# Fitting a minibinder to a MoaD/ThiS family protein

A lone histidine marked the site, set in a loop just after two consecutive arginines. It belonged to our target, a MoaD/ThiS family protein from Euzebya, which faced a helical minibinder of 92 residues.

The target sequence, possibly one domain of the protein: MASTTVRLPGVLRPAIGGVREVSVNGTTVREAVEDLCRQHPTLTVRLFDEDGHLRRHVLCVHNGATTRLDDELALADGDELAILPAVSGG

The starting binder: SRAEKAGELYEKLYKFVEENQLFKKGDDDQQEVLSDLLILFENAEKYVNDKKKREKKLKEAKRLRKLVEKNFKGKDRKELKKLVDDLINILQ

The predicted pose of the binder on its target:
């Protein structure tokens, strides 16, 4: 079980009262993002589709690398997590 | 089919938002509307055959249409509204 913080993009902050970071726990990165949604249930629909997959327009960044949360990435204390919009400009 | 059309509308929305950098250039209100639109369209093809879900999604689509009219201007308003109107027609 590891602990870190998740940085949130501006687009998500209104859904949770302007909070910019949330402390989370998990053994994997996916578990940590699920912990985020357990603490702030209003984020669930914004981050995950009804099948439990990360929405196409949402990215998670773990230690500078993007992840779709489809793999089992281990979480370590002090890891960097952020949620970002995935839709890039052309 | 209704589901195929919904899927096509989602791809059109995603492409329009991406190509015109709407998230990157949008203010907080615009970004929130765009997030809600992408959520609505992404799942529409799964819900168009469920009457109760269609009714709920139709109400959301109409709410977002008003927010598009309020928060966007010019080409962005026109194209987003057209996409939302097309989805509304599918959901009715």
């Amino acid at each position: 079980m590891a602990s870190t913080t998740v940085r949130l993009p501006g687009v998500l902050r209104p859904a949770i009262g302007g909070v910019r970071e949330v402390s989370v726990n998990g053994t994997t990165v996916r578990e940590a993002v699920e912990d985020l949604c357990r603490q702030h249930p209003t984020l669930t629909v914004r981050l995950f589709d009804e099948d439990g997959h990360l929405r196409r327009h949402v990215l998670c960044v773990h230690n500078g690398a993007t992840t779709r949360l489809d793999d089992e990435l281990a979480l370590a204390d002090g890891d960097e997590l952020a949620i970002l919009p995935a839709v890039s400009g052309g | 089919s209704r589901a195929e059309k919904a899927g096509e509308l989602y791809e059109k929305l995603y492409k329009f938002v991406e190509e015109n950098q709407l998230f990157k250039k949008g203010d907080d209100d615009q970004q929130e509307v765009l997030s809600d639109l992408l959520i609505l369209f992404e799942n529409a093809e799964k819900y168009v055959n469920d009457k109760k879900k269609r009714e709920k999604k139709l109400k959301e689509a109409k709410r977002l249409r008003k927010l598009v009219e309020k928060n966007f201007k010019g080409k962005d308003r026109k194209e987003l509204k057209k996409l939302v109107d097309d989805l509304i027609n599918i959901l009715q």

That histidine was H57, following R55 and R56. The target also presented R46 and V11 on helices, and V87 and the acidic D49, E50 and D51 on loops. Each round altered the template, the best binder so far. Every structure, and every verdict on whether binding rose, fell or held, came from computation rather than experiment.

## Round 1: E18→K and Q31→L

We began with the binder's E18, which grazed target V87 from helix 1, and Q31, which rested against target V11 from helix 2. The variant came out behind in the prediction. No reliable binding arrangement emerged, so neither substitution could be singled out.

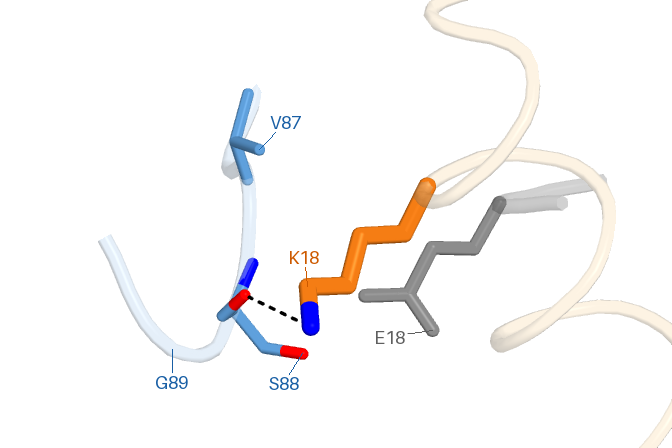
E18→K near target V87, S88 and G89, with the old side chain gray, the new one orange and target residues blue. Here and below, any dashes link polar atoms that lie close in one sampled model; the text goes by what most predictions agree on, which may be fewer bonds.

## Round 2: E18→K, F23→L, L38→R and E42→W

In the binder, E18 and the loop residue F23 touched target V87, and L38 lay against H57. E42 formed a salt bridge with target R55 and hydrogen-bonded to the backbone of R56, despite the like-charged D49 nearby. Together the substitutions were computed to be unfavorable. The docking was uncertain, though putting an arginine near the target's basic loop while removing an acid may have hurt.

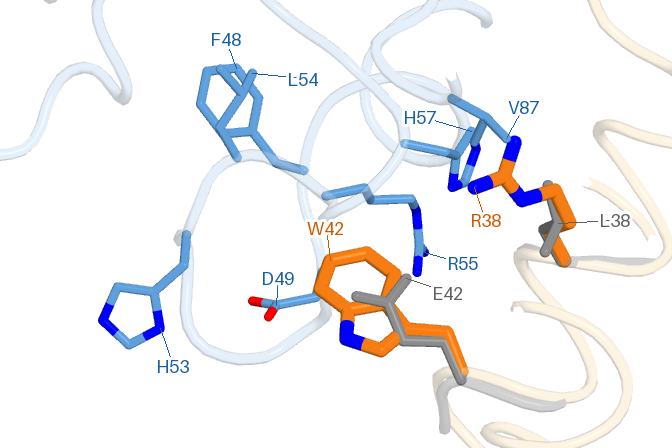
E42→W and L38→R, overlaid on the earlier pose, near target D49, R55 and H57.

## Round 3: E18→Y and Y47→G

Binder E18 only brushed target V87, and Y47, on helix 2, had no lasting partner. This was a poorer predicted binder, with no dependable placement. Glycine's flexibility may have weakened the helix.

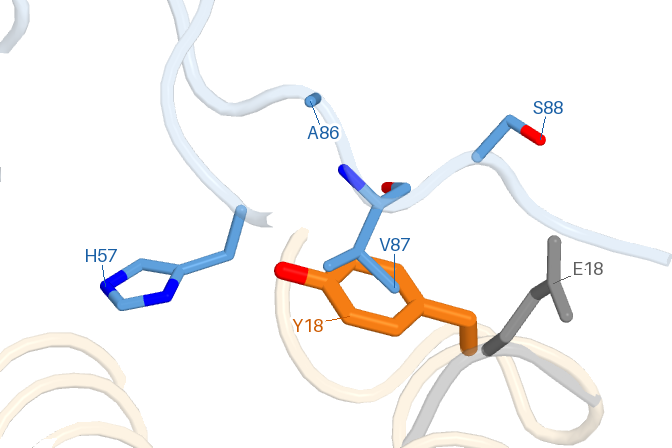
E18→Y, overlaid on the earlier pose, near target H57, A86 and V87.

## Round 4: E19→D and E42→V

Binder E19, on helix 1, made no steady contact, whereas E42 engaged target R55 and R56. The predicted effect was negative, and the binding mode unresolved. Valine could not supply the salt bridge, making it the likelier culprit.

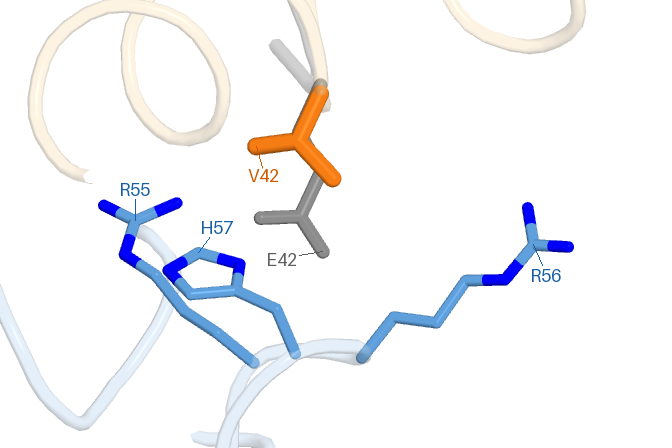
E42→V, overlaid on the earlier pose, near target R55, R56 and H57.

## Round 5: N43→D and Y47→F

On the binder's helix 2, N43 skimmed target D49, E50 and R55, while Y47 had no regular contact. The pair was predicted to stabilize the complex greatly, and became the template. D43 formed a salt bridge with R55, and F47 still lacked a steady partner. A second acid beside that arginine was the natural explanation, although the substitutions were never separated.

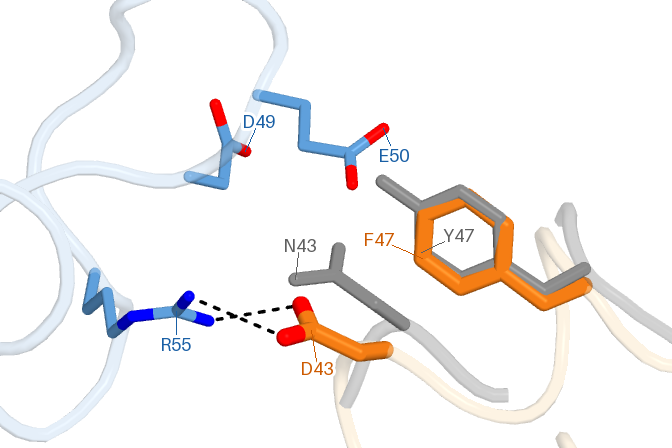
N43→D and Y47→F with target D49, E50 and R55.

## Round 6: A3→K and S35→D

Binder A3 made no steady contact from helix 1, and S35, on helix 2, hydrogen-bonded to target R46. The variant came out ahead in the prediction, and both substitutions were kept. K3 stayed out of contact, but D35 formed a salt bridge with R46, hydrogen-bonded to H57 and packed against V11. Its carboxylate probably suited a spot between an arginine and a histidine better than a neutral hydroxyl had.

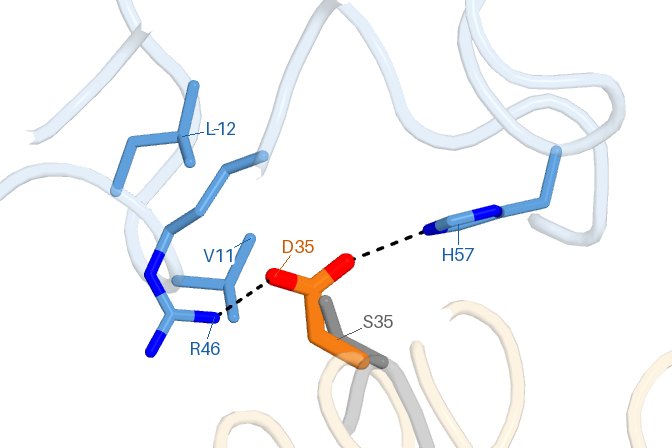
S35→D among target V11, L12, R46 and H57.

## Round 7: Y10→L and D35→S

The binder's Y10 leaned on target R56 from helix 1, while D35 linked R46, H57 and V11. Replacing both was computed to be strongly unfavorable. L10 hardly reached R56, and S35 kept only a hydrogen bond to R46. An aromatic face can cover an arginine more broadly than leucine can, so either loss might have mattered.

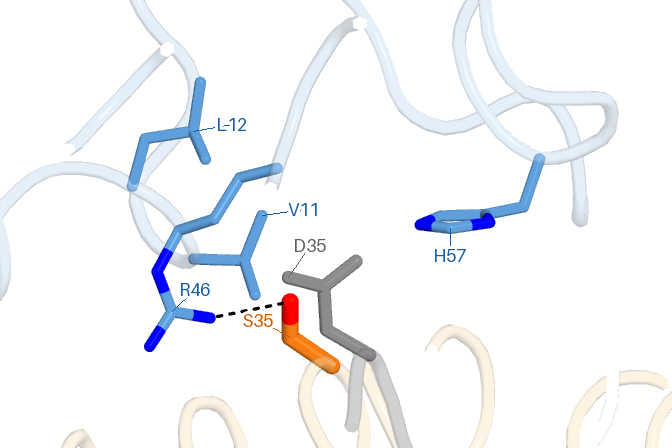
D35→S among target V11, L12, R46 and H57.

## Round 8: Y10→I, Q31→G, D36→E and I39→T

Binder Y10 lay against target R56. Along helix 2, Q31 touched V11, D36 paired with R46, and I39 packed on R46 and R55. The set was predicted to destabilize the complex severely. E36 preserved the salt bridge, but I10 and G31 scarcely met their partners, and T39 retained only R55. Thinner packing plausibly outweighed a few contacts gained elsewhere.

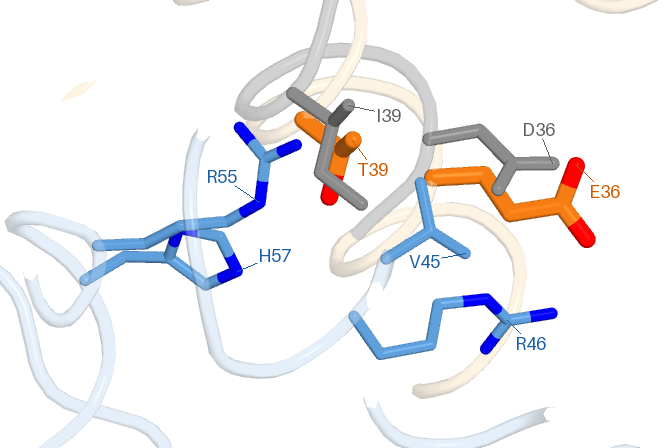
I39→T and D36→E near target V45, R46, R55 and H57.

## Round 9: E18→K and D36→S

Binder E18 sat at the edge of target V87, and D36 held a salt bridge to R46. Predicted binding was essentially unchanged, so the template stayed. K18 reached target G90, S36 only grazed R46, and binder E42 gained a salt bridge with R56. Gains and losses may have cancelled, or each may have been small.

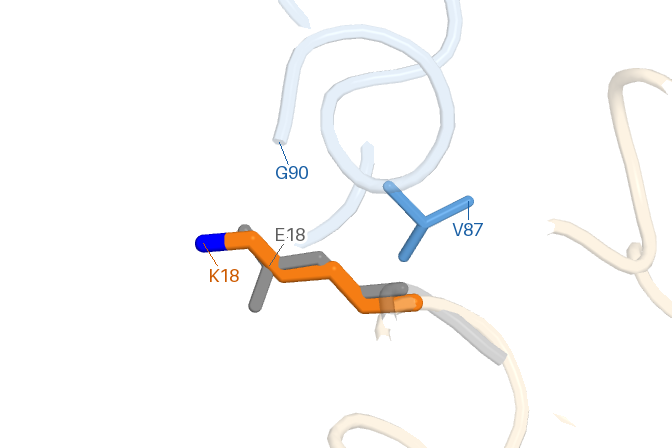
E18→K with target V87 and G90.

## Round 10: E18→K, G26→L, K59→E and F72→M

Of these binder residues, only E18 touched the target, lightly, at V87. G26 and F72 lay in loops, and K59 in helix 3. The result was a better predicted binder, and all four substitutions entered the template. K18 packed on V87, while the other three remained without steady contacts. Elsewhere, binder F23 met target V11, and binder D28 gained packing on G10 and a salt bridge with R13. The binder may have settled differently, but lysine could not take the credit alone, having also appeared in variants that gained nothing.

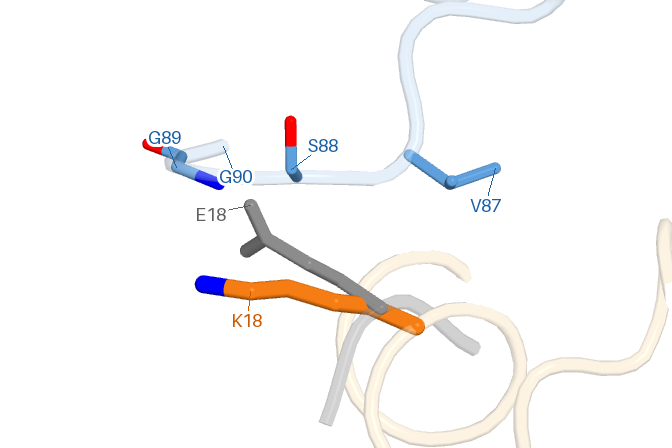
E18→K beside target V87, S88, G89 and G90.

## Round 11: K18→L and E42→Y

Binder K18 now rested on target V87, and E42 lay against R55 and R56, pairing with the former. The variant fell far behind in the prediction and could not be placed with confidence. Tyrosine lacked the charge that complemented those arginines, a possible cause.

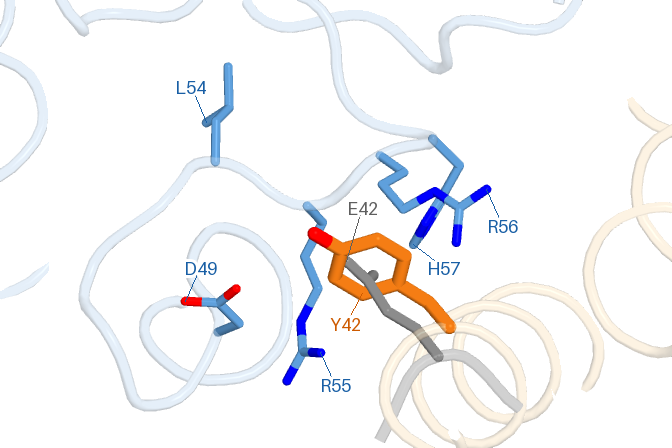
E42→Y, overlaid on the earlier pose, near target D49, R55, R56 and H57.

## Round 12: D36→S and E59→K

The binder's D36 was paired with target R46, while E59 had no steady partner. The predicted effect was negative. S36 managed a hydrogen bond to R46, and K59 stayed out of contact. Losing the salt bridge may have cost something, but serine had been tolerated in round 9. Restoring a positive charge to a binder facing several arginines could also have contributed.

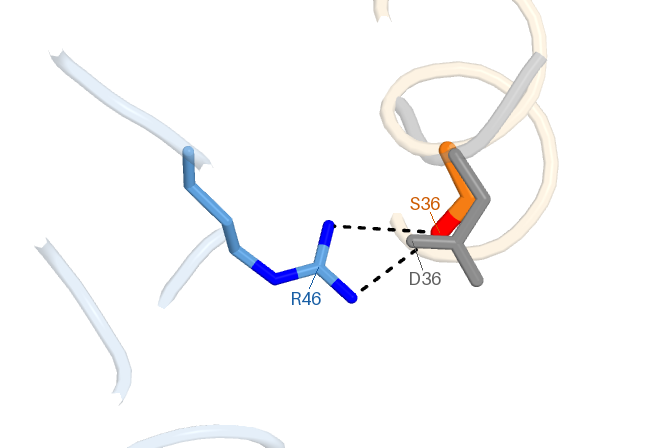
D36→S beside target R46.

## Round 13: E42→W and D43→W

Both binder acids formed salt bridges with target R55, and E42 also packed on R56. The double tryptophan was a much poorer predicted binder. No trustworthy complex emerged, perhaps because bulky rings had replaced both of R55's charge partners.

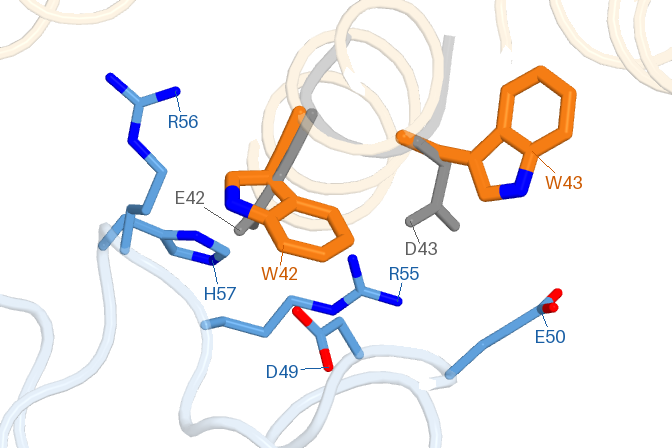
E42→W and D43→W, overlaid on the earlier pose, near target D49, E50, R55 and R56.

## Round 14: D28→S and E42→K

Early in the binder's helix 2, D28 paired with target R13 and touched G10 and P14. Further along, E42 paired with R55. These substitutions were predicted to destabilize the complex sharply, leaving its geometry uncertain. Lysine might have suited target D49, but it also faced R55 and R56, while serine gave up the charge attracting R13.

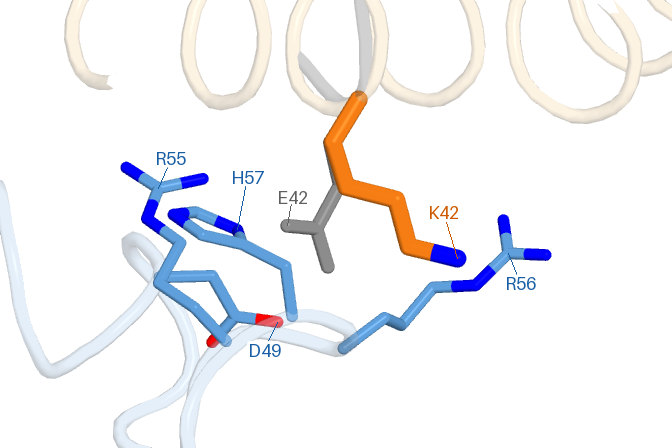
E42→K, overlaid on the earlier pose, near target D49, R55, R56 and H57.

## Round 15: D29→R, L38→M, E42→P and K53→Q

On the binder's helix 2, D29 brushed target P14, L38 met H57, and E42 engaged R55 and R56. From helix 3, K53 formed a salt bridge with target E50. The combination was computed to be highly unfavorable, and no convincing pose was found. Two salt-bridging residues were gone, and proline could also have kinked the main binding helix.

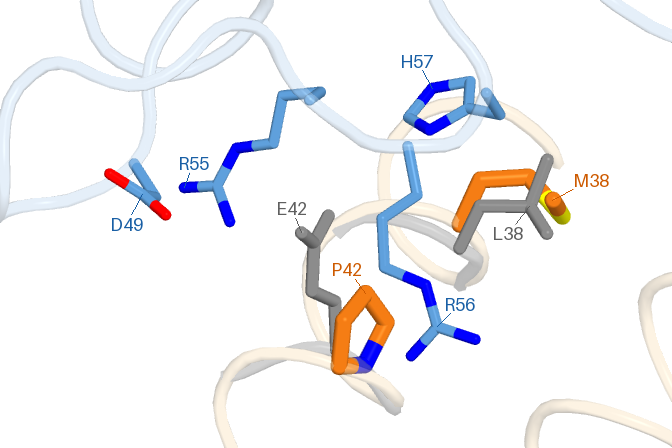
E42→P and L38→M, overlaid on the earlier pose, near target R55, R56 and H57.

## Round 16: E11→R and K46→D

Binder E11 paired with target R56 from helix 1, and binder K46 with D49 and D51 from helix 2. The predicted effect was strongly negative. R11 lost steady contact, and D46 sat near the like-charged D49. Both reversals probably traded attraction for repulsion, which a new salt bridge from binder E42 to R56 did not offset.

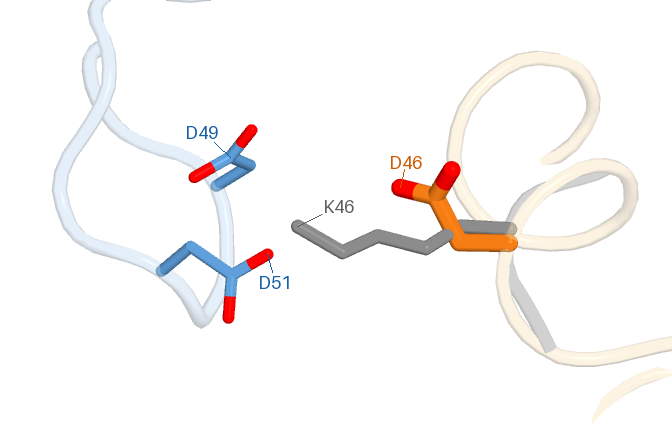
K46→D beside target D49 and D51.

## Round 17: K18→A and K46→E

Binder K18 packed on target V87, while K46 bridged D49 and D51. The variant came out far behind in the prediction, without a credible docking. As with aspartate, an acid facing the acidic loop was a likely liability, though alanine's shorter reach may have contributed.

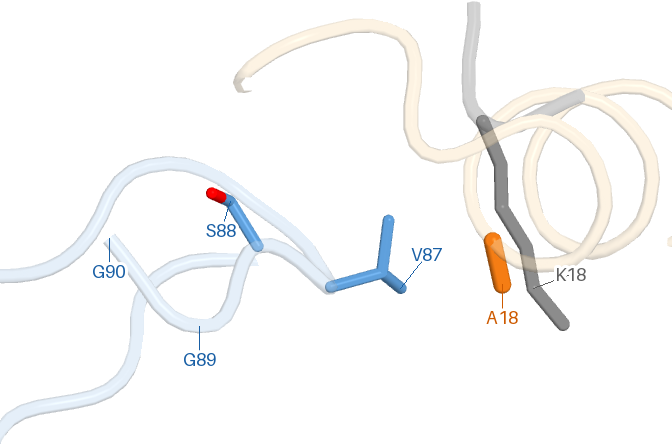
K18→A, overlaid on the earlier pose, near target V87, S88, G89 and G90.

## What this target wanted

The best design was the template from round 10: SRKEKAGELYEKLYKFVKENQLFKKLDDDQQEVLDDLLILFEDAEKFVNDKKKREKKLEEAKRLRKLVEKNMKGKDRKELKKLVDDLINILQ

It carried A3→K, E18→K, G26→L, S35→D, N43→D, Y47→F, K59→E and F72→M. It was a far better predicted binder than the start, with a confidently modelled interface.

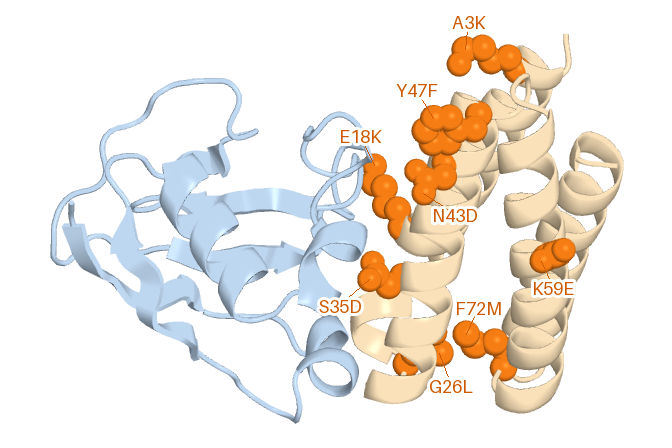
The whole final complex, with the target pale blue, the binder pale orange and side chains differing from the start as orange spheres.

The predictions favored acids facing the target's arginines. Binder D28 met R13; E32, D35 and D36 surrounded R46; E42 and D43 held R55; and E11 and E45 paired with R56. D35 also reached H57, while D36 seemed more negotiable. Opposite the target's acidic loop, the preference reversed, with binder K46 meeting D49 and D51, and K53 meeting E50.

The favored design also kept substantial side chains for packing. The binder's aromatic Y10 covered R56, Y14 and L38 lay against H57, and I39 against V45, R46 and R55. Its Y14, V17, K18 and F23 gathered around V87, while F23 and Q31 touched V11.

Because substitutions came in groups, individual assignments remained inferences. Still, the predictions argued against replacing the binder's E42, reversing the charges at its positions 11 and 46, or shrinking its packing residues at 10, 31 and 39.